Substitutions in a minibinder against a plant VASt domain

The starting design is a 66-residue, three-helix minibinder that lies across strands and loops of a VASt domain-containing protein from flowering plants (Mesangiospermae). Nothing here is measured: both the structures and the outcomes are computed predictions.

Target: MFLFLFFSWEECMYLLTCYDCFFLGYLETEFFMELFSGGELDRKVMERVGCLNYSYSPWEESDKPDVHQRQLYYKFDKCISRYRGEVTSTQQRSRLSDKNDWLIEEVMTLHGVPLGDYFNLRLGYQVENVPSRSARCSVQVQLGIAWLKYSRHQKRITKNIISNLQERLLVMCSGVEKEYLSKSDPLVI

Starting binder: MKTARERAIDLKRQLFRALAAGDLERARRLSKRYTRAYNRAVRRGEMKPFLSEERAEELEDIQRGR

A model of the two together, with the target as the first chain:
């Protein structure tokens, strides 16, 4: 039980802003960040959400201090838009100050879909430690779409893609939970 | 009278207290209220989204090799 979504379509003319809080009340921040590690959790969850031929470059230092970046590539079939296509993405990862809090920022470009060159998709994950004796995290998600050229179909396309990305977030959270419980059960007596 | 920003900050404090206490049902309800207050504060220009337009444009340039 991790995901709360609230969307307001009328509040962002160029970026549809959506914020989710994940309650991973038995999950450490470090475990959640494995979702972006290039390791087993990353691959398993991306496969679970319908990403095909998922590949990524290693995390490398960017031009900005303490910011690392990587490139992603995968195919999709009706799980981001109503069409079949390909995704290229750039992710950046940074820490906030001297806290064990993380920011993941991503821009996705869809290829092989109608009007795919008119917009790109923007995702943000803010992963924060909850101050407690239990290692817990809170994840806030921002979803958006930036229209680079005008289309009279913008509202309809935006609603469809954002709805699909919301569903992807639900499946992603379910996948993270499944992997956590399967690996943590032997450690909990 | 509280601004949307002040409301969002108060709700986030309550959310984190509920999470720290393990009250996940309350945290769930607070998350919905926080999200609404945060979005209102951003709409009114009282708060910035953490993924800004300038930041997103930088990432687009990186993706395009610029």
């Amino acid at each position: 039980m991790f995901l709360f979504l609230f969307f307001s379509w009328e509040e962002c003319m160029y970026l549809l802003t959506c914020y989710d809080c994940f309650f991973l009340g038995y999950l450490e921040t470090e475990f959640f960040m494995e979702l972006f590690s290039g390791g087993e959790l990353d691959r398993k969850v991306m496969e679970r959400v319908g990403c095909l031929n998922y590949s990524y470059s290693p995390w490398e230092e960017s031009d900005k201090p303490d910011v690392h970046q990587r490139q992603l590539y995968y195919k999709f079939d009706k799980c981001i838009s109503r069409y079949r296509g390909e995704v290229t993405s750039t992710q950046q990862r940074s820490r906030l100050s001297d806290k064990n809090d993380w920011l993941i920022e991503e821009v996705m470009t869809l290829h092989g879909v109608p009007l795919g060159d008119y917009f790109n998709l923007r995702l943000g994950y803010q992963v924060e430690n909850v101050p407690s004796r239990s290692a817990r995290c809170s994840v806030q998600v921002q979803l958006g779409i930036a229209w680079l050229k005008y289309s009279r179909h913008q509202k309809r396309i935006t609603k469809n893609i954002i709805s699909n990305l919301q569903e992807r977030l639900l499946v992603m959270c379910s996948g993270v939970e499944k992997e956590y419980l399967s690996k943590s059960d032997p450690l909990v007596i | 009278m509280k601004t949307a920003r002040e409301r969002a900050i108060d709700l986030k404090r309550q959310l984190f207290r509920a999470l720290a206490a393990g009250d996940l049902e309350r945290a769930r309800r607070l998350s919905k209220r926080y999200t609404r207050a945060y979005n209102r504060a951003v709409r009114r220009g009282e708060m910035k989204p953490f993924l800004s337009e300038e930041r997103a444009e930088e990432l687009e340039d990186i993706q395009r090799g610029r």

The binder's first helix sits by target Glu128, Val130 and Pro131, and its second reaches target Phe4, Phe6 and Gln140. A binder loop lays Phe50 and Leu51 on the strands around target Gln142, while the third helix runs past target Arg122, Glu105 and Val107. Each step makes substitutions in the binder and is compared with the best design so far.

1. What happens with A21G, A27R and R28I? Neither alanine has a steady contact, while Arg28 rests against target Phe4. The combination is predicted to destabilize the complex and is dropped. Gly21 grazes target Arg136, Arg27 meets target Phe4, and Ile28 touches both that ring and target Phe6. The added contacts do not explain the loss, though glycine may loosen the first helix.

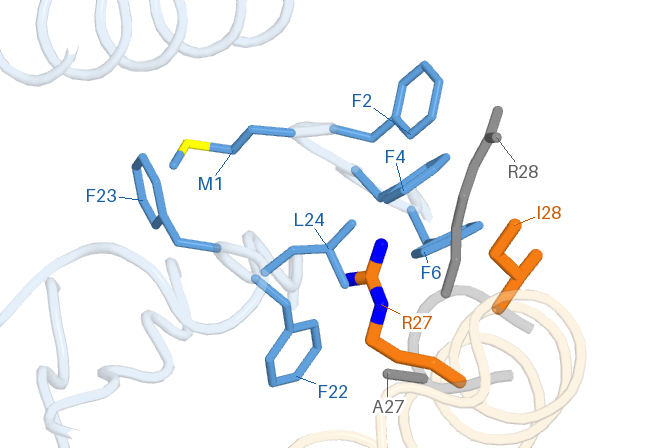
R28I and A27R near target Phe4 and Phe6, with old side chains in gray, new ones in orange and target residues in blue. Here and below, any dashes link polar atoms that lie close in one sampled model; the text follows the consensus of the predictions, so the two can differ.

2. How do L24M, R36K and N39D fare? All three original residues, on the second helix, lack steady target contacts. Together the substitutions are predicted to destabilize the complex, so the starting design stays. Met24 reaches target Phe4 and Lys36 remains unengaged, but Asp39 brings a negative charge close to target Glu10 and Asp20. Repulsion is a plausible cause, although Asp39 is not tested alone.

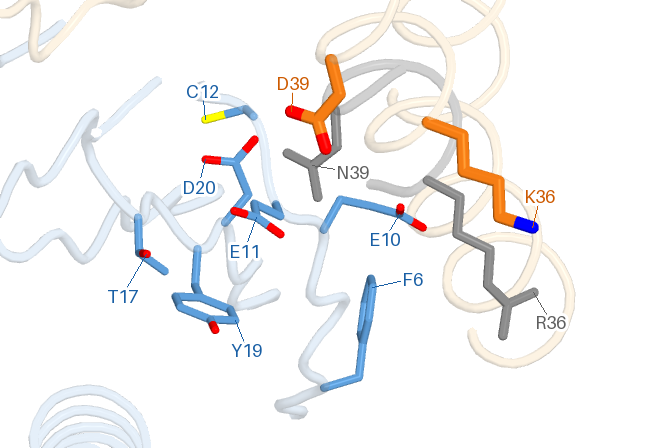
N39D and R36K with target Glu10, Glu11 and Asp20.

3. What follows from K12R, F16I and R28M? Lys12 forms a salt bridge with target Glu128, Phe16 lies against target Glu128, Val130, Pro131 and Ser138, and Arg28 touches target Phe4. Strong destabilization is predicted, and the set is discarded. The variant cannot be placed reliably, so its contacts are unknown. Arginine keeps lysine's charge but changes its shape; any of the three substitutions could be responsible.

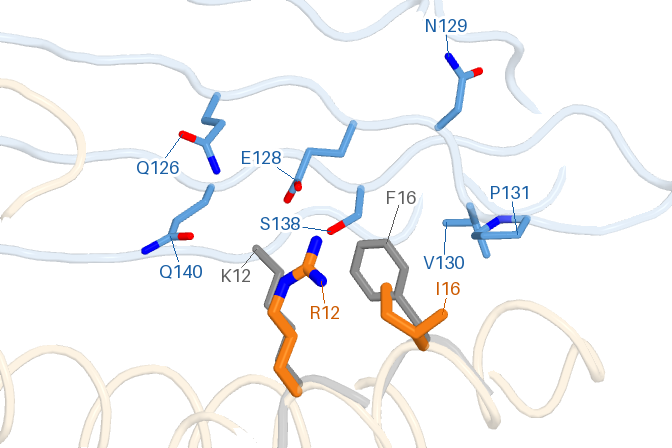
F16I and K12R, laid onto the earlier design's pose, with target Glu128, Val130 and Pro131.

4. What do L19M, E53L and E60S do together? Leu19 touches target Val130 and makes a backbone hydrogen bond to target Arg136. Both glutamates pair with target Arg122, and Glu60 also hydrogen-bonds to target Asn120. The trio is predicted to destabilize the complex and is not kept. Met19 fits against target Phe22, Val130 and Ser138, but Leu53 and Ser60 only brush the surface. Removing both charged partners of target Arg122 may be the cost.

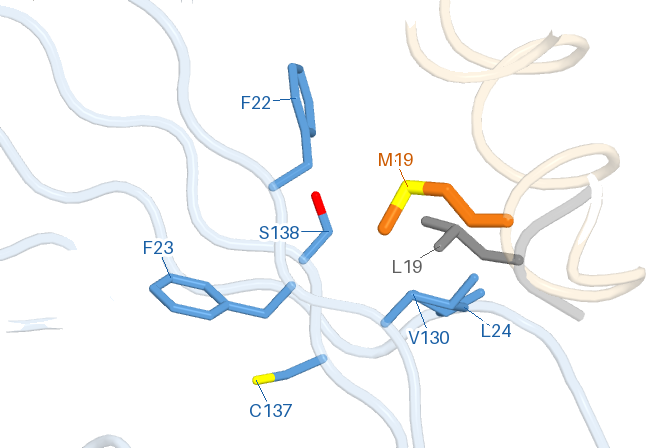
L19M among target Phe22, Val130 and Ser138.

5. What is the effect of K12Y alone? Lys12, on the first helix, supplies the positive partner for target Glu128. Tyrosine is predicted to destabilize the complex severely, and lysine stays. No dependable binding arrangement emerges. A bulky neutral ring cannot make the salt bridge, which probably matters, though the arginine variant in step 3 leaves open whether charge alone is enough.

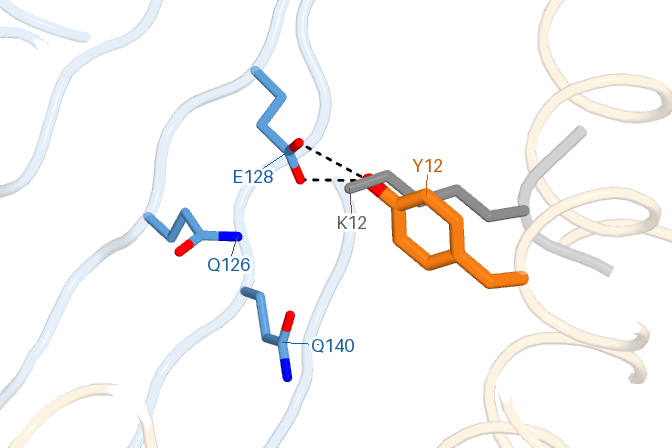
K12Y beside target Gln126, Glu128 and Gln140.

6. Where do F16D, L24M and Q63H lead? Phe16 covers the patch around target Val130, and Leu24 has no steady partner. Gln63, on the third helix, touches target Ser89 and hydrogen-bonds to target Thr109 and the backbones of target Thr88 and Val107. The set is predicted to stabilize the complex and becomes the best design so far. Asp16 only skims target Val130, while Met24 reaches target Phe4. His63 lies against target Thr88, Ser89, Thr90 and Val107, hydrogen-bonding to Thr90 and Thr109, as binder Ile62 leaves target Thr90. A polar ring may suit this threonine-rich surface, but no substitution can take sole credit.

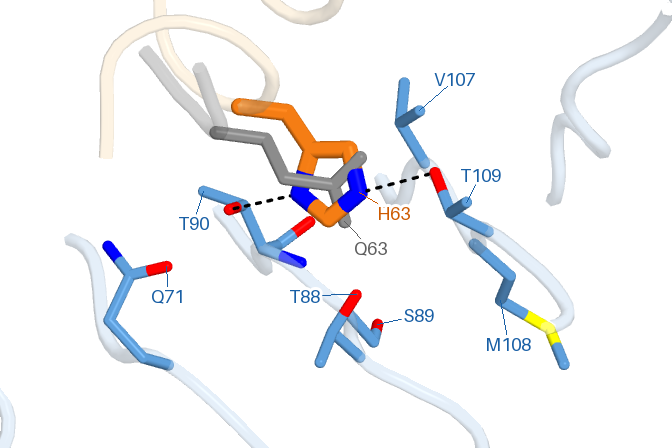
Q63H with target Thr88, Ser89, Thr90, Val107 and Thr109.

7. What does S31Q change? Ser31, on the second helix, now touches target Phe6. Predicted stability is essentially unchanged, and serine is retained. Gln31 reaches target Asp20 instead, while binder Lys32 loses target Phe6 and binder Arg43 loses its salt bridge to target Glu10. The longer side chain seems to rearrange contacts without net benefit.

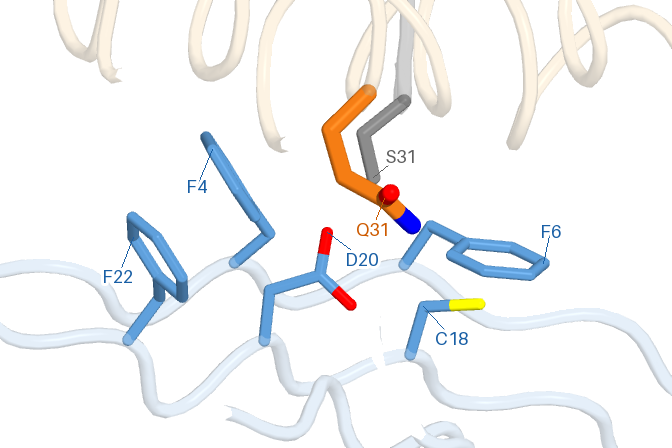
S31Q near target Phe6, Asp20 and Phe22.

8. How does the complex respond to G22S, K32R and F50D? Gly22 grazes target Arg136, and Lys32 touches target Phe6. Phe50 spreads over target Leu103, Gly124, Tyr125, Gln126, Gln140, Val141 and Gln142. The prediction is a large destabilization, so none is adopted. The variant's position on the target is uncertain. Replacing a well-seated aromatic ring with a small charged group is the likeliest cause, though the other substitutions may contribute.

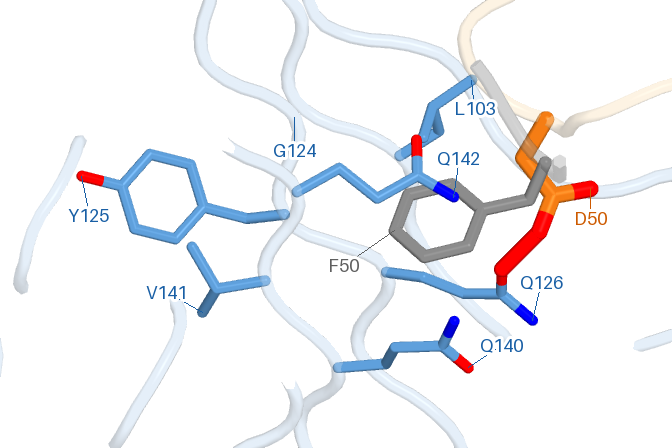
F50D with target Leu103, Gly124, Gln126, Gln140 and Gln142.

9. What does E60S do on its own? Glu60 touches target Val107, hydrogen-bonds to target Asn120 and pairs with target Arg122. The substitution is predicted to leave stability about the same and is not carried forward. Ser60 keeps the hydrogen bond, and new contacts elsewhere join binder Tyr38 to target Gln140 and binder Arg66 to target Gln71. This salt bridge appears dispensable, perhaps because binder Glu53 is still available to target Arg122, unlike in step 4.

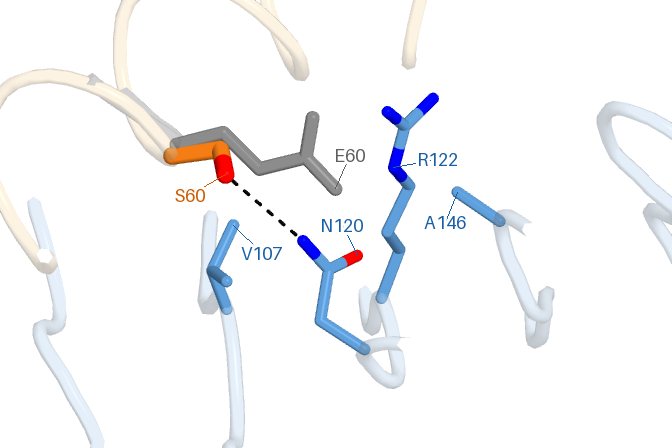
E60S beside target Val107, Asn120 and Arg122.

10. What comes of A20L? Ala20, on the first helix, lightly brushes target Val130, Pro131 and Ser132. Leucine is predicted to destabilize the complex greatly, so alanine remains. Leu20 presses against target Ser132, binder Leu19 loses target Val130, and binder Pro49 meets target Leu16. The extra bulk probably crowds the target loop and shifts the binder.

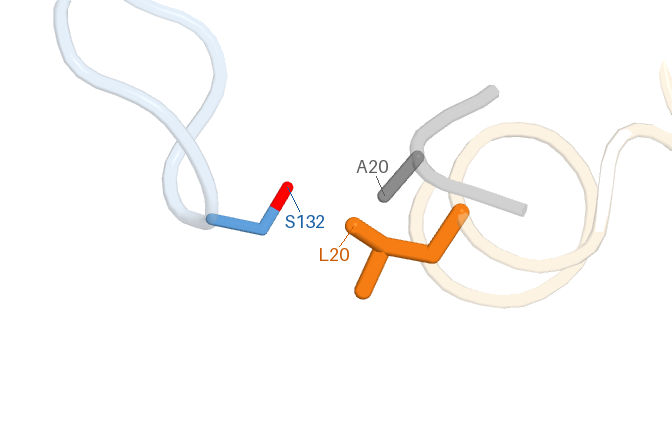
A20L near target Ser132, with the old binder laid onto the new pose.

11. How does T35V fare? Thr35, on the second helix, now sits against target Ser8. Valine is predicted to stabilize the complex and joins the best design so far. Val35 nestles against target Phe6, Cys21 and Phe22, while binder Ser31 moves from target Phe6 to Phe4 and binder Arg36 picks up target Phe6. Swapping a hydroxyl for a methyl preserves the branched shape and likely suits these nonpolar neighbors better.

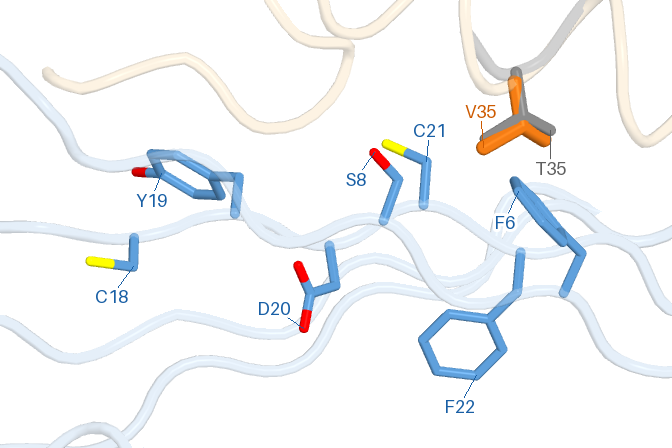
T35V among target Phe6, Ser8, Cys21 and Phe22.

12. What happens with M24R, A27G and Y38S? Met24 now lies against target Tyr26, Ala27 skims target Phe4, and Tyr38 touches target Cys21. The three are predicted to destabilize the complex and are set aside. Arg24 only grazes target Tyr26, Gly27 and Ser38 have no steady contacts, and binder Leu15 loses target Phe23. Thinner coverage of this hydrophobic region is a likely reason, and glycine may also weaken the helix.

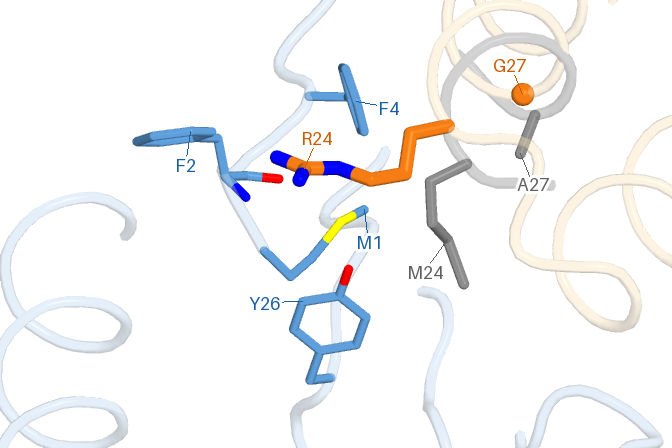
M24R and A27G near target Phe2, Phe4 and Tyr26.

13. What is the result of L51G? Leu51, in the loop before the third helix, rests on target Glu105 and Gln142. A large destabilization of the complex is predicted, and leucine stays. The variant has no trustworthy placement. Glycine removes the side chain and makes the loop more flexible, and either effect could unseat this part of the binder.

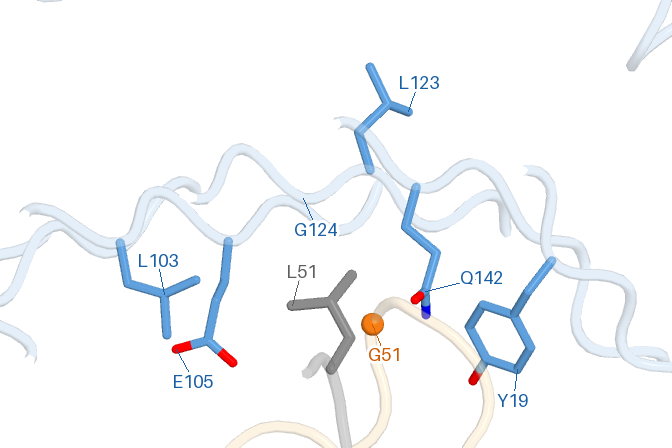
L51G, laid onto the earlier design's pose, with target Glu105, Leu123 and Gln142.

14. And what of L51F? It replaces the same leucine, which lies against target Glu105 and Gln142. Phenylalanine is predicted to stabilize the complex, giving a new best design so far. Phe51 contacts target Glu105, Arg122 and Leu123 and makes a backbone hydrogen bond to target Gln142, restoring contacts that leucine has in the starting design. Binder Ser31 and Arg36 lose target Phe4 and Phe6, respectively. Taken with the glycine result, this suggests that position 51 benefits from nonpolar bulk.

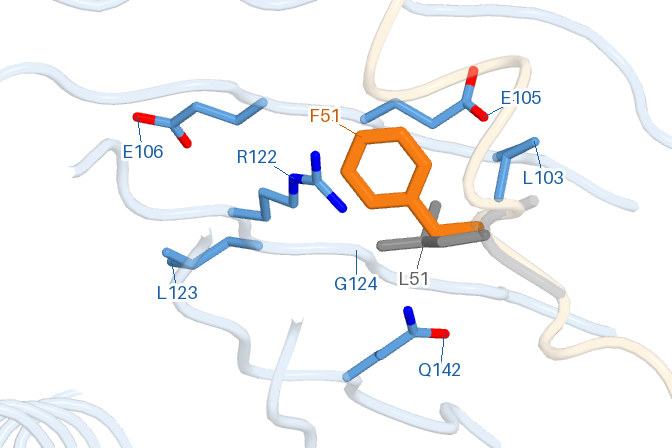
L51F with target Glu105, Arg122, Leu123 and Gln142.

15. What do A20I, R28E and Y38I bring? Ala20 now makes a backbone hydrogen bond to target Ser132, Arg28 rests against target Phe4, and Tyr38 brushes target Gln140 and Gln142. The combination is predicted to destabilize the complex and is left behind. Ile20 meets target Pro131 without that hydrogen bond, while Glu28 and Ile38 have no steady partners. Crowding at position 20 would fit the leucine result, but the other lost contacts may matter too.

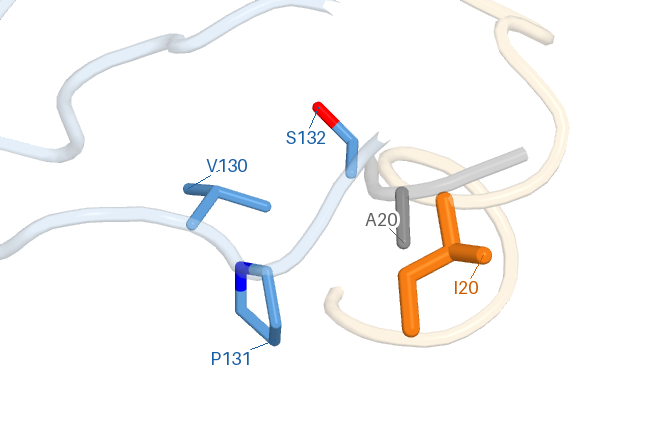
A20I beside target Val130, Pro131 and Ser132.

16. What does E60D change? Glu60 touches target Val107 and forms a salt bridge with target Arg122. The predicted effect on stability is about neutral, so glutamate stays. The shorter Asp60 gives up both contacts and hydrogen-bonds to target Asn120. As with serine, a small polar side chain seems to serve about equally well.

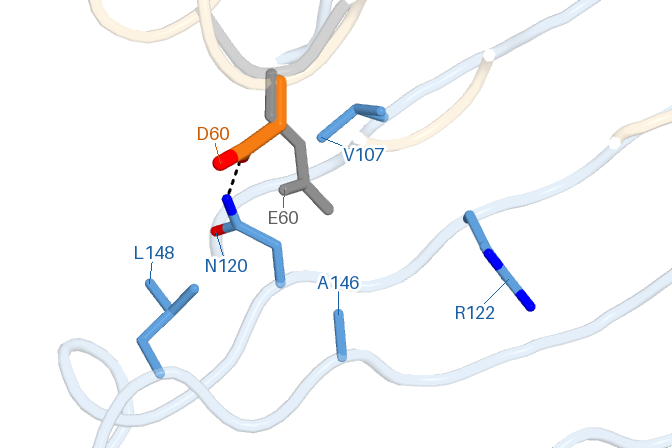
E60D with target Val107, Asn120 and Arg122.

The best design overall comes from step 14 and carries F16D, L24M, T35V, L51F and Q63H. It is predicted to form a much more stable complex than the starting design, with a confidently modelled interface.

Final binder: MKTARERAIDLKRQLDRALAAGDMERARRLSKRYVRAYNRAVRRGEMKPFFSEERAEELEDIHRGR

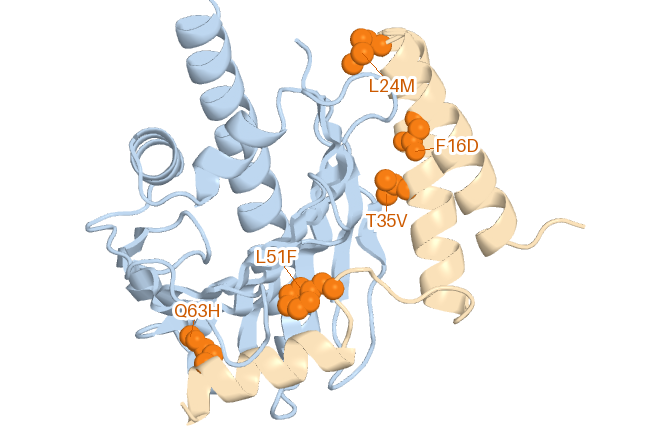
The whole final complex, with the target in pale blue, the binder in pale orange and side chains that differ from the start as orange spheres.

What does this target want from a binder? The predictions favor large nonpolar side chains in the binder's loop, with Phe50 across the strands bearing target Gly124 and Gln142, and Phe51 against target Glu105, Arg122 and Leu123. On the first helix, they favor Lys12 opposite target Glu128 and a small residue at position 20 beside target Ser132. On the second, they favor nonpolar Val35 against target Phe6 and Phe22.

Along the third helix, the preferred model pairs binder Glu53, Arg55 and Glu58 with target Arg122, Glu105 and Lys64, respectively, and seats binder Leu59 by target Val107. Binder His63 among the target's threonines and Met24 against target Tyr26 are supported only as part of a set with Asp16. Position 60 tolerates glutamate, aspartate or serine.

The clearest things to avoid, by these predictions, are tyrosine at binder position 12, leucine at 20 and glycine at 51. Combined substitutions also caution, less firmly, against aspartate at 50, a negative charge near target Glu10 and Asp20, and removing both acidic partners of target Arg122.